# A nanobody against a four-helix bundle

The surface of a helical bundle mixes oily side chains with charged ones, so a binder must bury the first kind without stranding the second away from water. Here the target is a four-helix bundle protein from Crocinitomix, possibly a single domain of a larger protein.

Target: MNLNKALLQSKIETRYHSRELIKAVFIATENFLKADQEQFGPLLRKKALGISSYLTHGTVKSNVEEQKEDFIIVMGELRELLKLITIANHLGYTSDKDKAIVRLGISTLINSLDKLVILLGGFEPKS

Starting nanobody: QVQLQESGGGLVQAGGSLRLSCAASGNEFGLYGTGWYRQAPGKEREFVAAINIDGITNYADSVKGRFTISRDNAKNTVYLQMNSLKPEDTAVYYCASWFFRYWGQGTQVTVSS

The two are predicted to dock like this:
């Protein structure tokens, strides 16, 4: 498989995983176990949608470094989503099951992004 | 914060083997993939191998069949088994996790002819 075909397939896979993460977050917030006094639901949903939007914009760019920068931003947003679902679970808003499903969606997308960045030549060390 | 420590480098004769280790601190190890990169003197850093949390691997063409990457989640460690080493494998080897934007300090691998 040549590099261009591998890149296209990896981008398709990565976008698919972002949509699955959106579904998991929307299901988890619909399943909240108590009234959302902390506004976790809207915040979690906004993060999931933003992640997918940034990812999609990154995947259509032609410049490799711009793509990697967008994916770095997506990684930061994934870290924040993990923090928020963990807090929501600790406070009793999400079941352990729904947290686990969202966490699996996050880790799956991170792994897909790792592969995609590798195909783009890897990343630079932070000084 | 997450820290990455490489070990296992050294001097080896061509055809020999080395096993590099990358130990990560922190309870989030299972959330990110780890990659190995190398930089020879006067050359750009190049990708060597990566493994994600599910054990899916990827290798540079130059090392396929000779290097094997693996992970032990219980020990928060990623390994690079390097077999059939060649002088052109001489480099500083770095492990990295771009999810946390961390690189290790590097470990020198020198392959003599």
């Amino acid at each position: 498989m040549n590099l261009n075909k591998a890149l296209l397939q990896s981008k398709i896979e990565t976008r698919y995983h972002s949509r699955e993460l959106i579904k998991a977050v929307f299901i988890a917030t619909e399943n909240f176990l108590k009234a959302d006094q902390e506004q976790f639901g809207p915040l979690l949903r906004k993060k999931a949608l933003g992640i997918s939007s940034y990812l999609t914009h990154g995947t259509v760019k032609s410049n490799v470094e711009e793509q990697k920068e967008d994916f770095i931003i997506v990684m930061g947003e994934l870290r924040e989503l993990l923090k928020l679902i963990t807090i929501a679970n600790h406070l009793g808003y999400t079941s352990d099951k729904d947290k686990a499903i969202v966490r699996l969606g996050i880790s799956t997308l991170i792994n897909s992004l790792d592969k995609l960045v590798i195909l783009l030549g890897g990343f630079e060390p932070k000084s | 914060q997450v820290q990455l420590q490489e070990s296992g480098g050294g001097l080896v004769q061509a055809g020999g083997s080395l096993r590099l280790s990358c130990a990560a601190s922190g309870n989030e190890f299972g959330l990110y993939g780890t990659g190995w990169y190398r930089q020879a003197p006067g050359k750009e850093r190049e990708f060597v191998a990566a493994i994600n949390i599910d054990g899916i691997t990827n290798y540079a063409d130059s090392v396929k069949g000779r290097f094997t990457i693996s992970r032990d989640n219980a020990k928060n460690t990623v390994y690079l088994q390097m077999n059939s080493l060649k002088p052109e494998d001489t480099a500083v080897y770095y492990c990295a996790s771009w999810f946390f934007r961390y690189w290790g300090q590097g470990t020198q691998v020198t392959v003599s002819s």

All structures and binding outcomes here come from computation, and none from measurement. Residues are numbered sequentially, without an antibody numbering scheme. Each step mutates the binder and is compared with the best design so far, initially the starting nanobody, which the prediction cannot place reliably on the target.

## The three CDR loops

Problem: What is the expected binding outcome of F100W?

Solution: Probably little change. The larger ring in CDR3 leaves the binder's placement just as uncertain, so there are no contacts to compare. F100 stays.

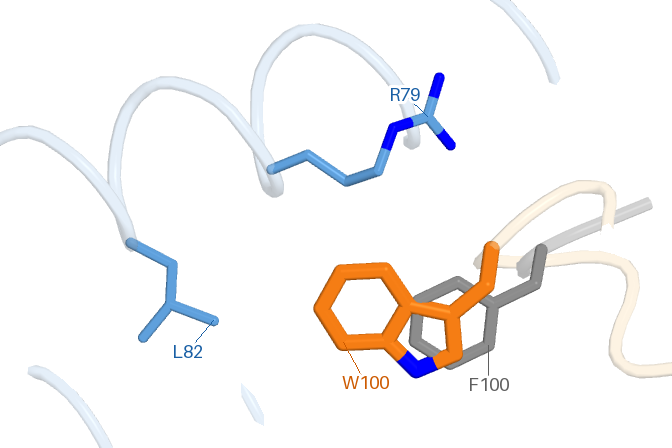
F100W near target R79 and L82, with the old side chain gray, the new one orange and the target's residues blue. The close-ups each come from a single predicted structure, whose polar contacts are dashed; some don't hold up in repeat predictions, and the text doesn't count them.

Problem: Does N52E/F99V improve predicted binding?

Solution: No, it makes it worse. CDR2 gains a negative charge and CDR3 loses a ring, but without a reliable pose, contacts cannot explain the decline.

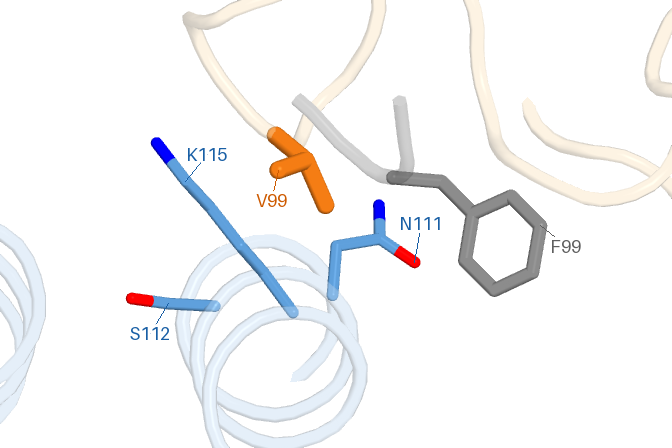
F99V near target N111, S112 and K115, with the old binder overlaid on the new pose.

Problem: Is predicted binding diminished in the W98R/R101W variant?

Solution: Yes. Swapping a ring and a positive charge within CDR3 still gives no settled pose, and the cause is unclear. The starting design remains the best so far.

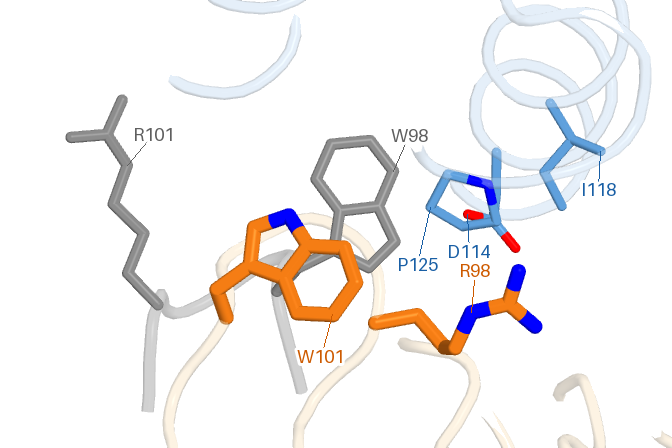
W98R/R101W near target D114, I118 and P125, with the old binder overlaid on the new pose.

Problem: What is the expected binding outcome of L31T/R101G?

Solution: Probably much improved binding, and both mutations are kept. The binder now takes a defined position, yet T31 in CDR1 makes no lasting contact and G101 in CDR3 only grazes target K126. Removing an arginine near that lysine may relieve repulsion, or glycine may free the loop, but neither mutation is tested alone.

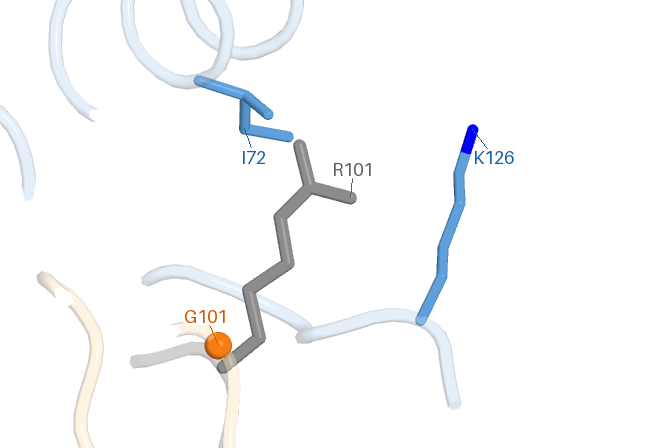
R101G with target I72 and K126.

## CDR2 and the aromatic contacts

Problem: Does N52R improve predicted binding?

Solution: No, it makes it far worse. N52 in CDR2 rests against target I118, whereas with arginine the defined pose is lost. A long, positive side chain plausibly fits poorly here, close to target K115.

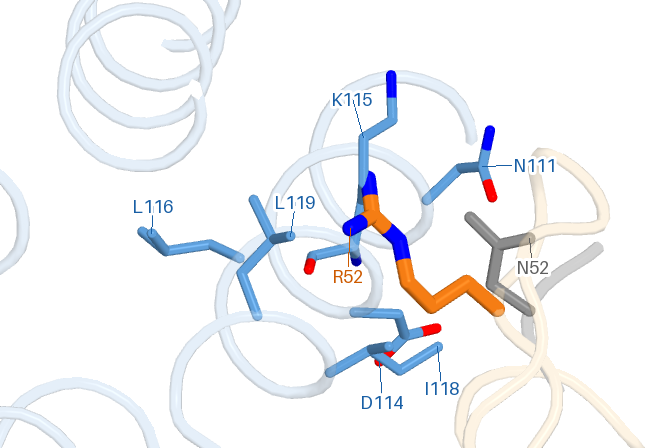
N52R overlaid on the earlier pose, with target N111, D114, K115 and I118.

Problem: Is predicted binding diminished in the Y32I/I51L variant?

Solution: Yes, greatly. Y32 in CDR1 lies against target S107 and I110, while I51 in CDR2 only brushes target I118. The variant has no dependable pose. Losing the flat ring is a plausible cause, though I51L may contribute.

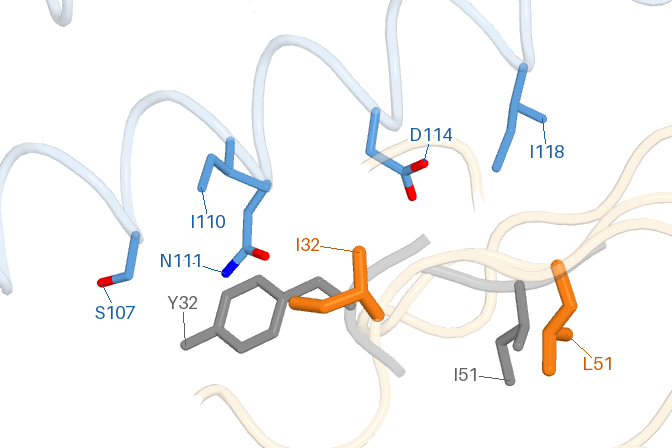
Y32I/I51L with target S107, I110, N111, D114 and I118.

Problem: What is the expected binding outcome of A50F/F99I?

Solution: Probably much diminished binding. F99 in CDR3 nestles among target M75, L78, R79 and I110, its backbone hydrogen-bonding to R79. A50 in CDR2 skims target I118. The pose becomes uncertain, perhaps because isoleucine underfills the first site, phenylalanine crowds the second, or both.

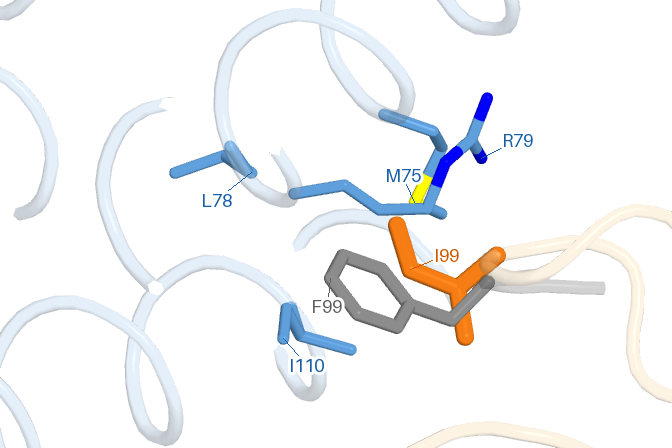
F99I overlaid on the earlier pose, with target M75, L78, R79 and I110.

Problem: Does F29R improve predicted binding?

Solution: No, it makes it far worse. F29 in CDR1 covers target L82, S107 and I110, a largely oily patch that seems ill suited to a charge. Arginine finds no stable partner, and binder W98 also loses contact with target G122.

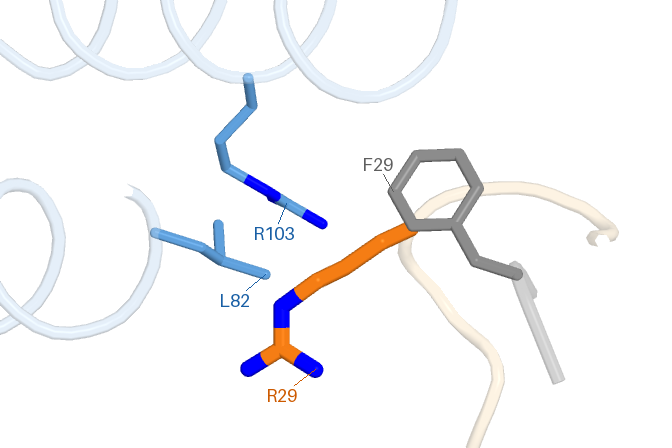
F29R near target L82 and R103, with the old binder overlaid on the new pose.

Problem: Is predicted binding diminished in the G33Y/D54Q variant?

Solution: Yes, severely. The backbone of G33 in CDR1 hydrogen-bonds to target D114, and D54 in CDR2 to target N111. The variant cannot be placed reliably. Tyrosine may obstruct the close backbone approach, while glutamine changes both reach and charge. The best design so far still carries only L31T/R101G.

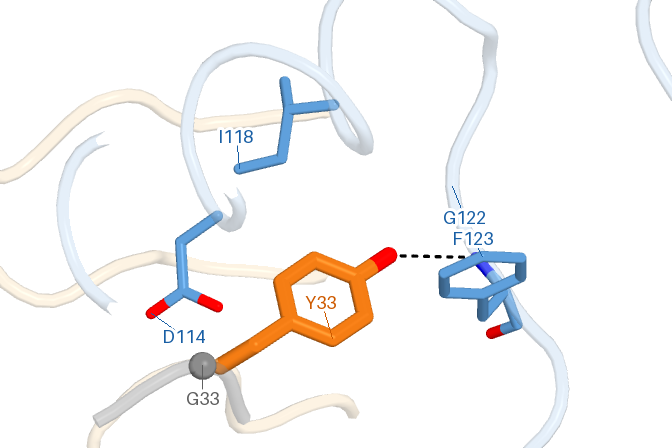
G33Y with target D114, I118, G122 and F123.

## The helix face from S107 to I118

Problem: What is the expected binding outcome of N52T?

Solution: Probably much improved binding, so T52 is carried forward. Where asparagine leans on target I118, threonine sits against target D114 and K115. Binder D54 gains a salt bridge to K115, and binder N58 now meets I118. The compact, branched side chain seems to seat CDR2 better on the helix.

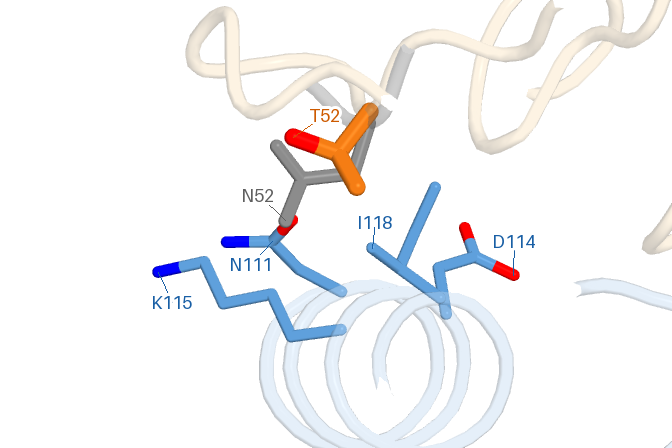
N52T with target N111, D114, K115 and I118.

Problem: Does Y32W/F99M improve predicted binding?

Solution: No, it makes it far worse. Y32 covers target S107 and I110, and F99 fills the site formed by target M75, L78, R79, L82 and I110. With a bulkier ring at one position and a flexible chain at the other, no reliable pose remains.

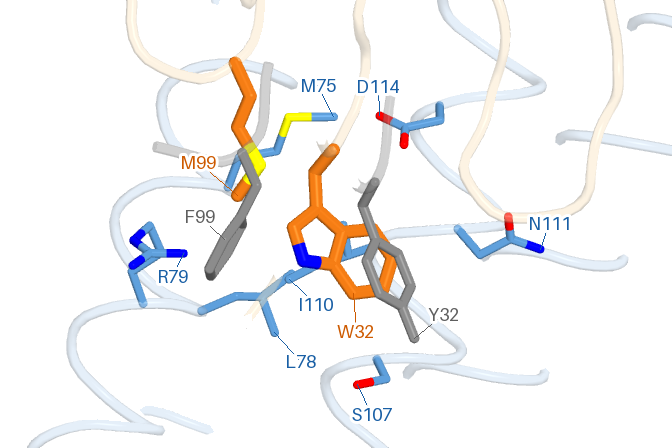
Y32W/F99M with target M75, L78, R79, S107, I110, N111 and D114.

Problem: Is predicted binding diminished with Y32W alone?

Solution: Yes, greatly. Tryptophan still lies on target S107 and I110, but its bulk appears to shift the binder. Binder F29 trades target I110 for R103, binder W98 leaves target I118, and binder R45 loses its salt bridge to target E124. New contacts from binder Y37 to target F123 and from the backbone of binder I53 to target N111 evidently do not compensate.

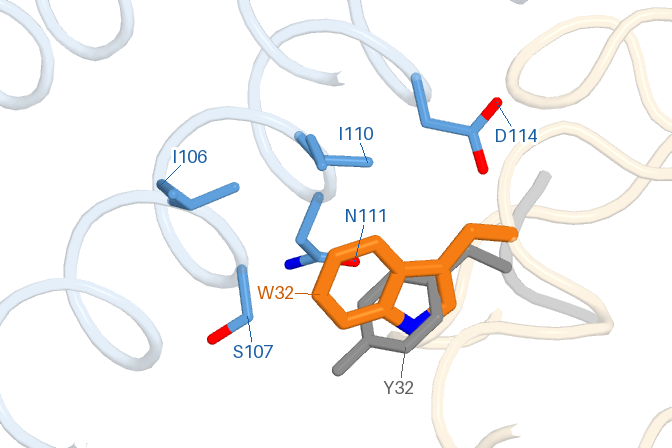
Y32W with target I106, S107, I110, N111 and D114.

## The helices and the C-terminal tail

Problem: What is the expected binding outcome of N58G/F100H?

Solution: Probably improved binding, and both mutations are kept. Each loosens a contact: position 58 in CDR2 now only grazes target I118, and position 100 goes from resting on target R79 to brushing R79 and S127. Elsewhere, binder F29 gains target R103 and I106, and binder Y37 gains target F123, although binder E28 loses a salt bridge to R103. The benefit may therefore be indirect, and neither mutation can be credited alone.

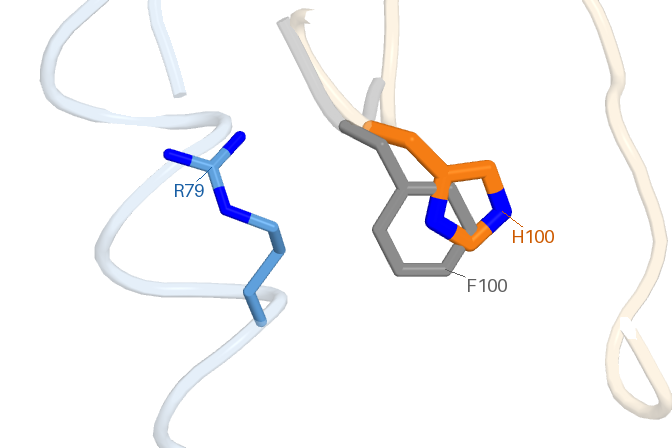
F100H with target R79.

Problem: Does G33A/W98L improve predicted binding?

Solution: No, it makes it far worse. W98 spans target D114, V117, I118, G122, F123 and P125, whereas leucine just reaches D114 and P125, probably leaving a gap. A33 touches target D114 but lacks glycine's backbone hydrogen bond. Binder F29, Y32 and I53 each lose a helix contact, while binder Y37 gains target P125.

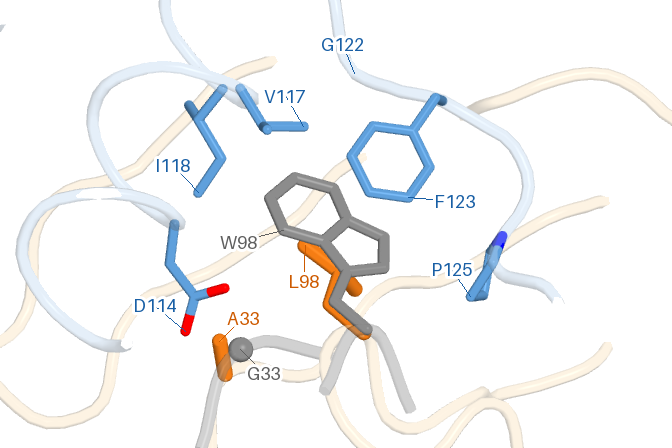
G33A/W98L with target D114, V117, I118, G122, F123 and P125.

Problem: Is predicted binding diminished in the G33P/D54S variant?

Solution: Yes, greatly. Proline has no backbone NH to donate, and the bond to target D114 disappears. Short, neutral serine loses aspartate's hydrogen bond to target N111 and salt bridge to target K115. Binder Y32 also lifts off target S107 and I110, and binder A96 leaves target P125.

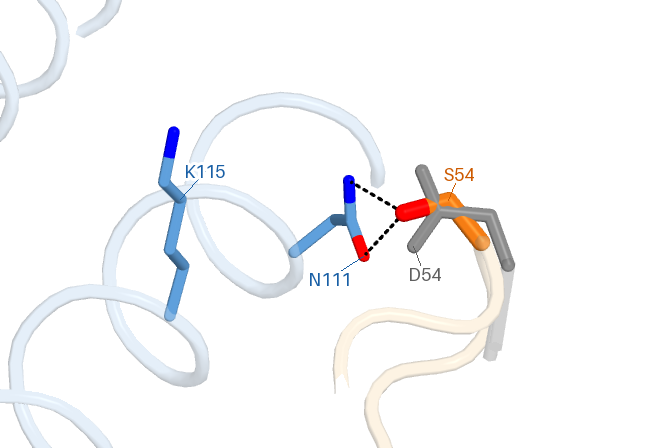
D54S with target N111 and K115.

Problem: What is the expected binding outcome of Y32F/T52N?

Solution: Probably diminished binding. F32 keeps target S107 and I110 and adds N111, but N52 holds only loosely where threonine is snug against target D114 and K115. Binder D54 loses its salt bridge to K115, binder A50 leaves target I118, and binder G101 loses a backbone hydrogen bond to target S127. This fits the earlier preference for threonine, though Y32F may contribute.

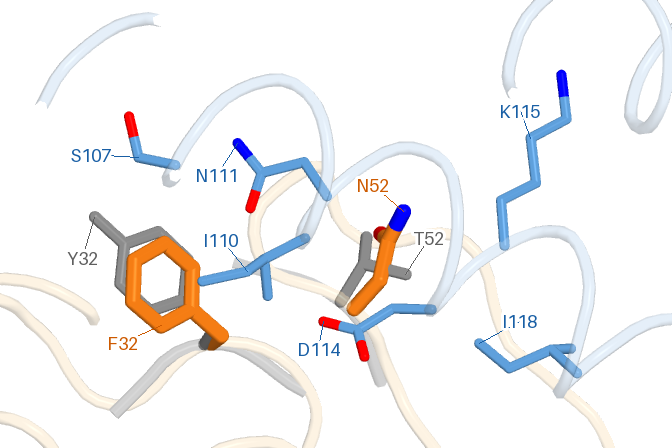
Y32F/T52N with target S107, I110, N111, D114, K115 and I118.

## The interface as a whole

The best design overall carries L31T/N52T/N58G/F100H/R101G. It has a confidently modelled interface and is predicted to bind far better than the start.

Final nanobody: QVQLQESGGGLVQAGGSLRLSCAASGNEFGTYGTGWYRQAPGKEREFVAAITIDGITGYADSVKGRFTISRDNAKNTVYLQMNSLKPEDTAVYYCASWFHGYWGQGTQVTVSS

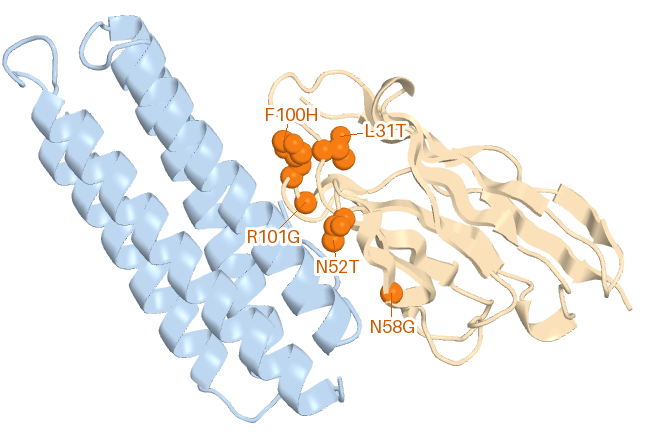
The final complex, with the target pale blue, the binder pale orange and the side chains that differ from the start as orange spheres.

The predictions favor aromatic side chains on the target's oily patches: binder F29 over L82, I106 and I110, binder Y32 over S107 and I110, binder F99 among M75, L78 and R79, and binder W98 between I118 and the tail. Along the polar stretch, they favor glycine at binder position 33 for its backbone bond to target D114, compact threonine at 52, and aspartate at 54 for target N111 and K115. The target's tail, G121 to S127, is held by framework residues Y37, R45, F47 and W103 together with CDR3, including the backbone of G101.

The predictions argue against arginine at binder position 29 or 52 and tryptophan at 32. Replacing G33, D54, W98 or F99 also looks unfavorable, though those positions are only changed in pairs.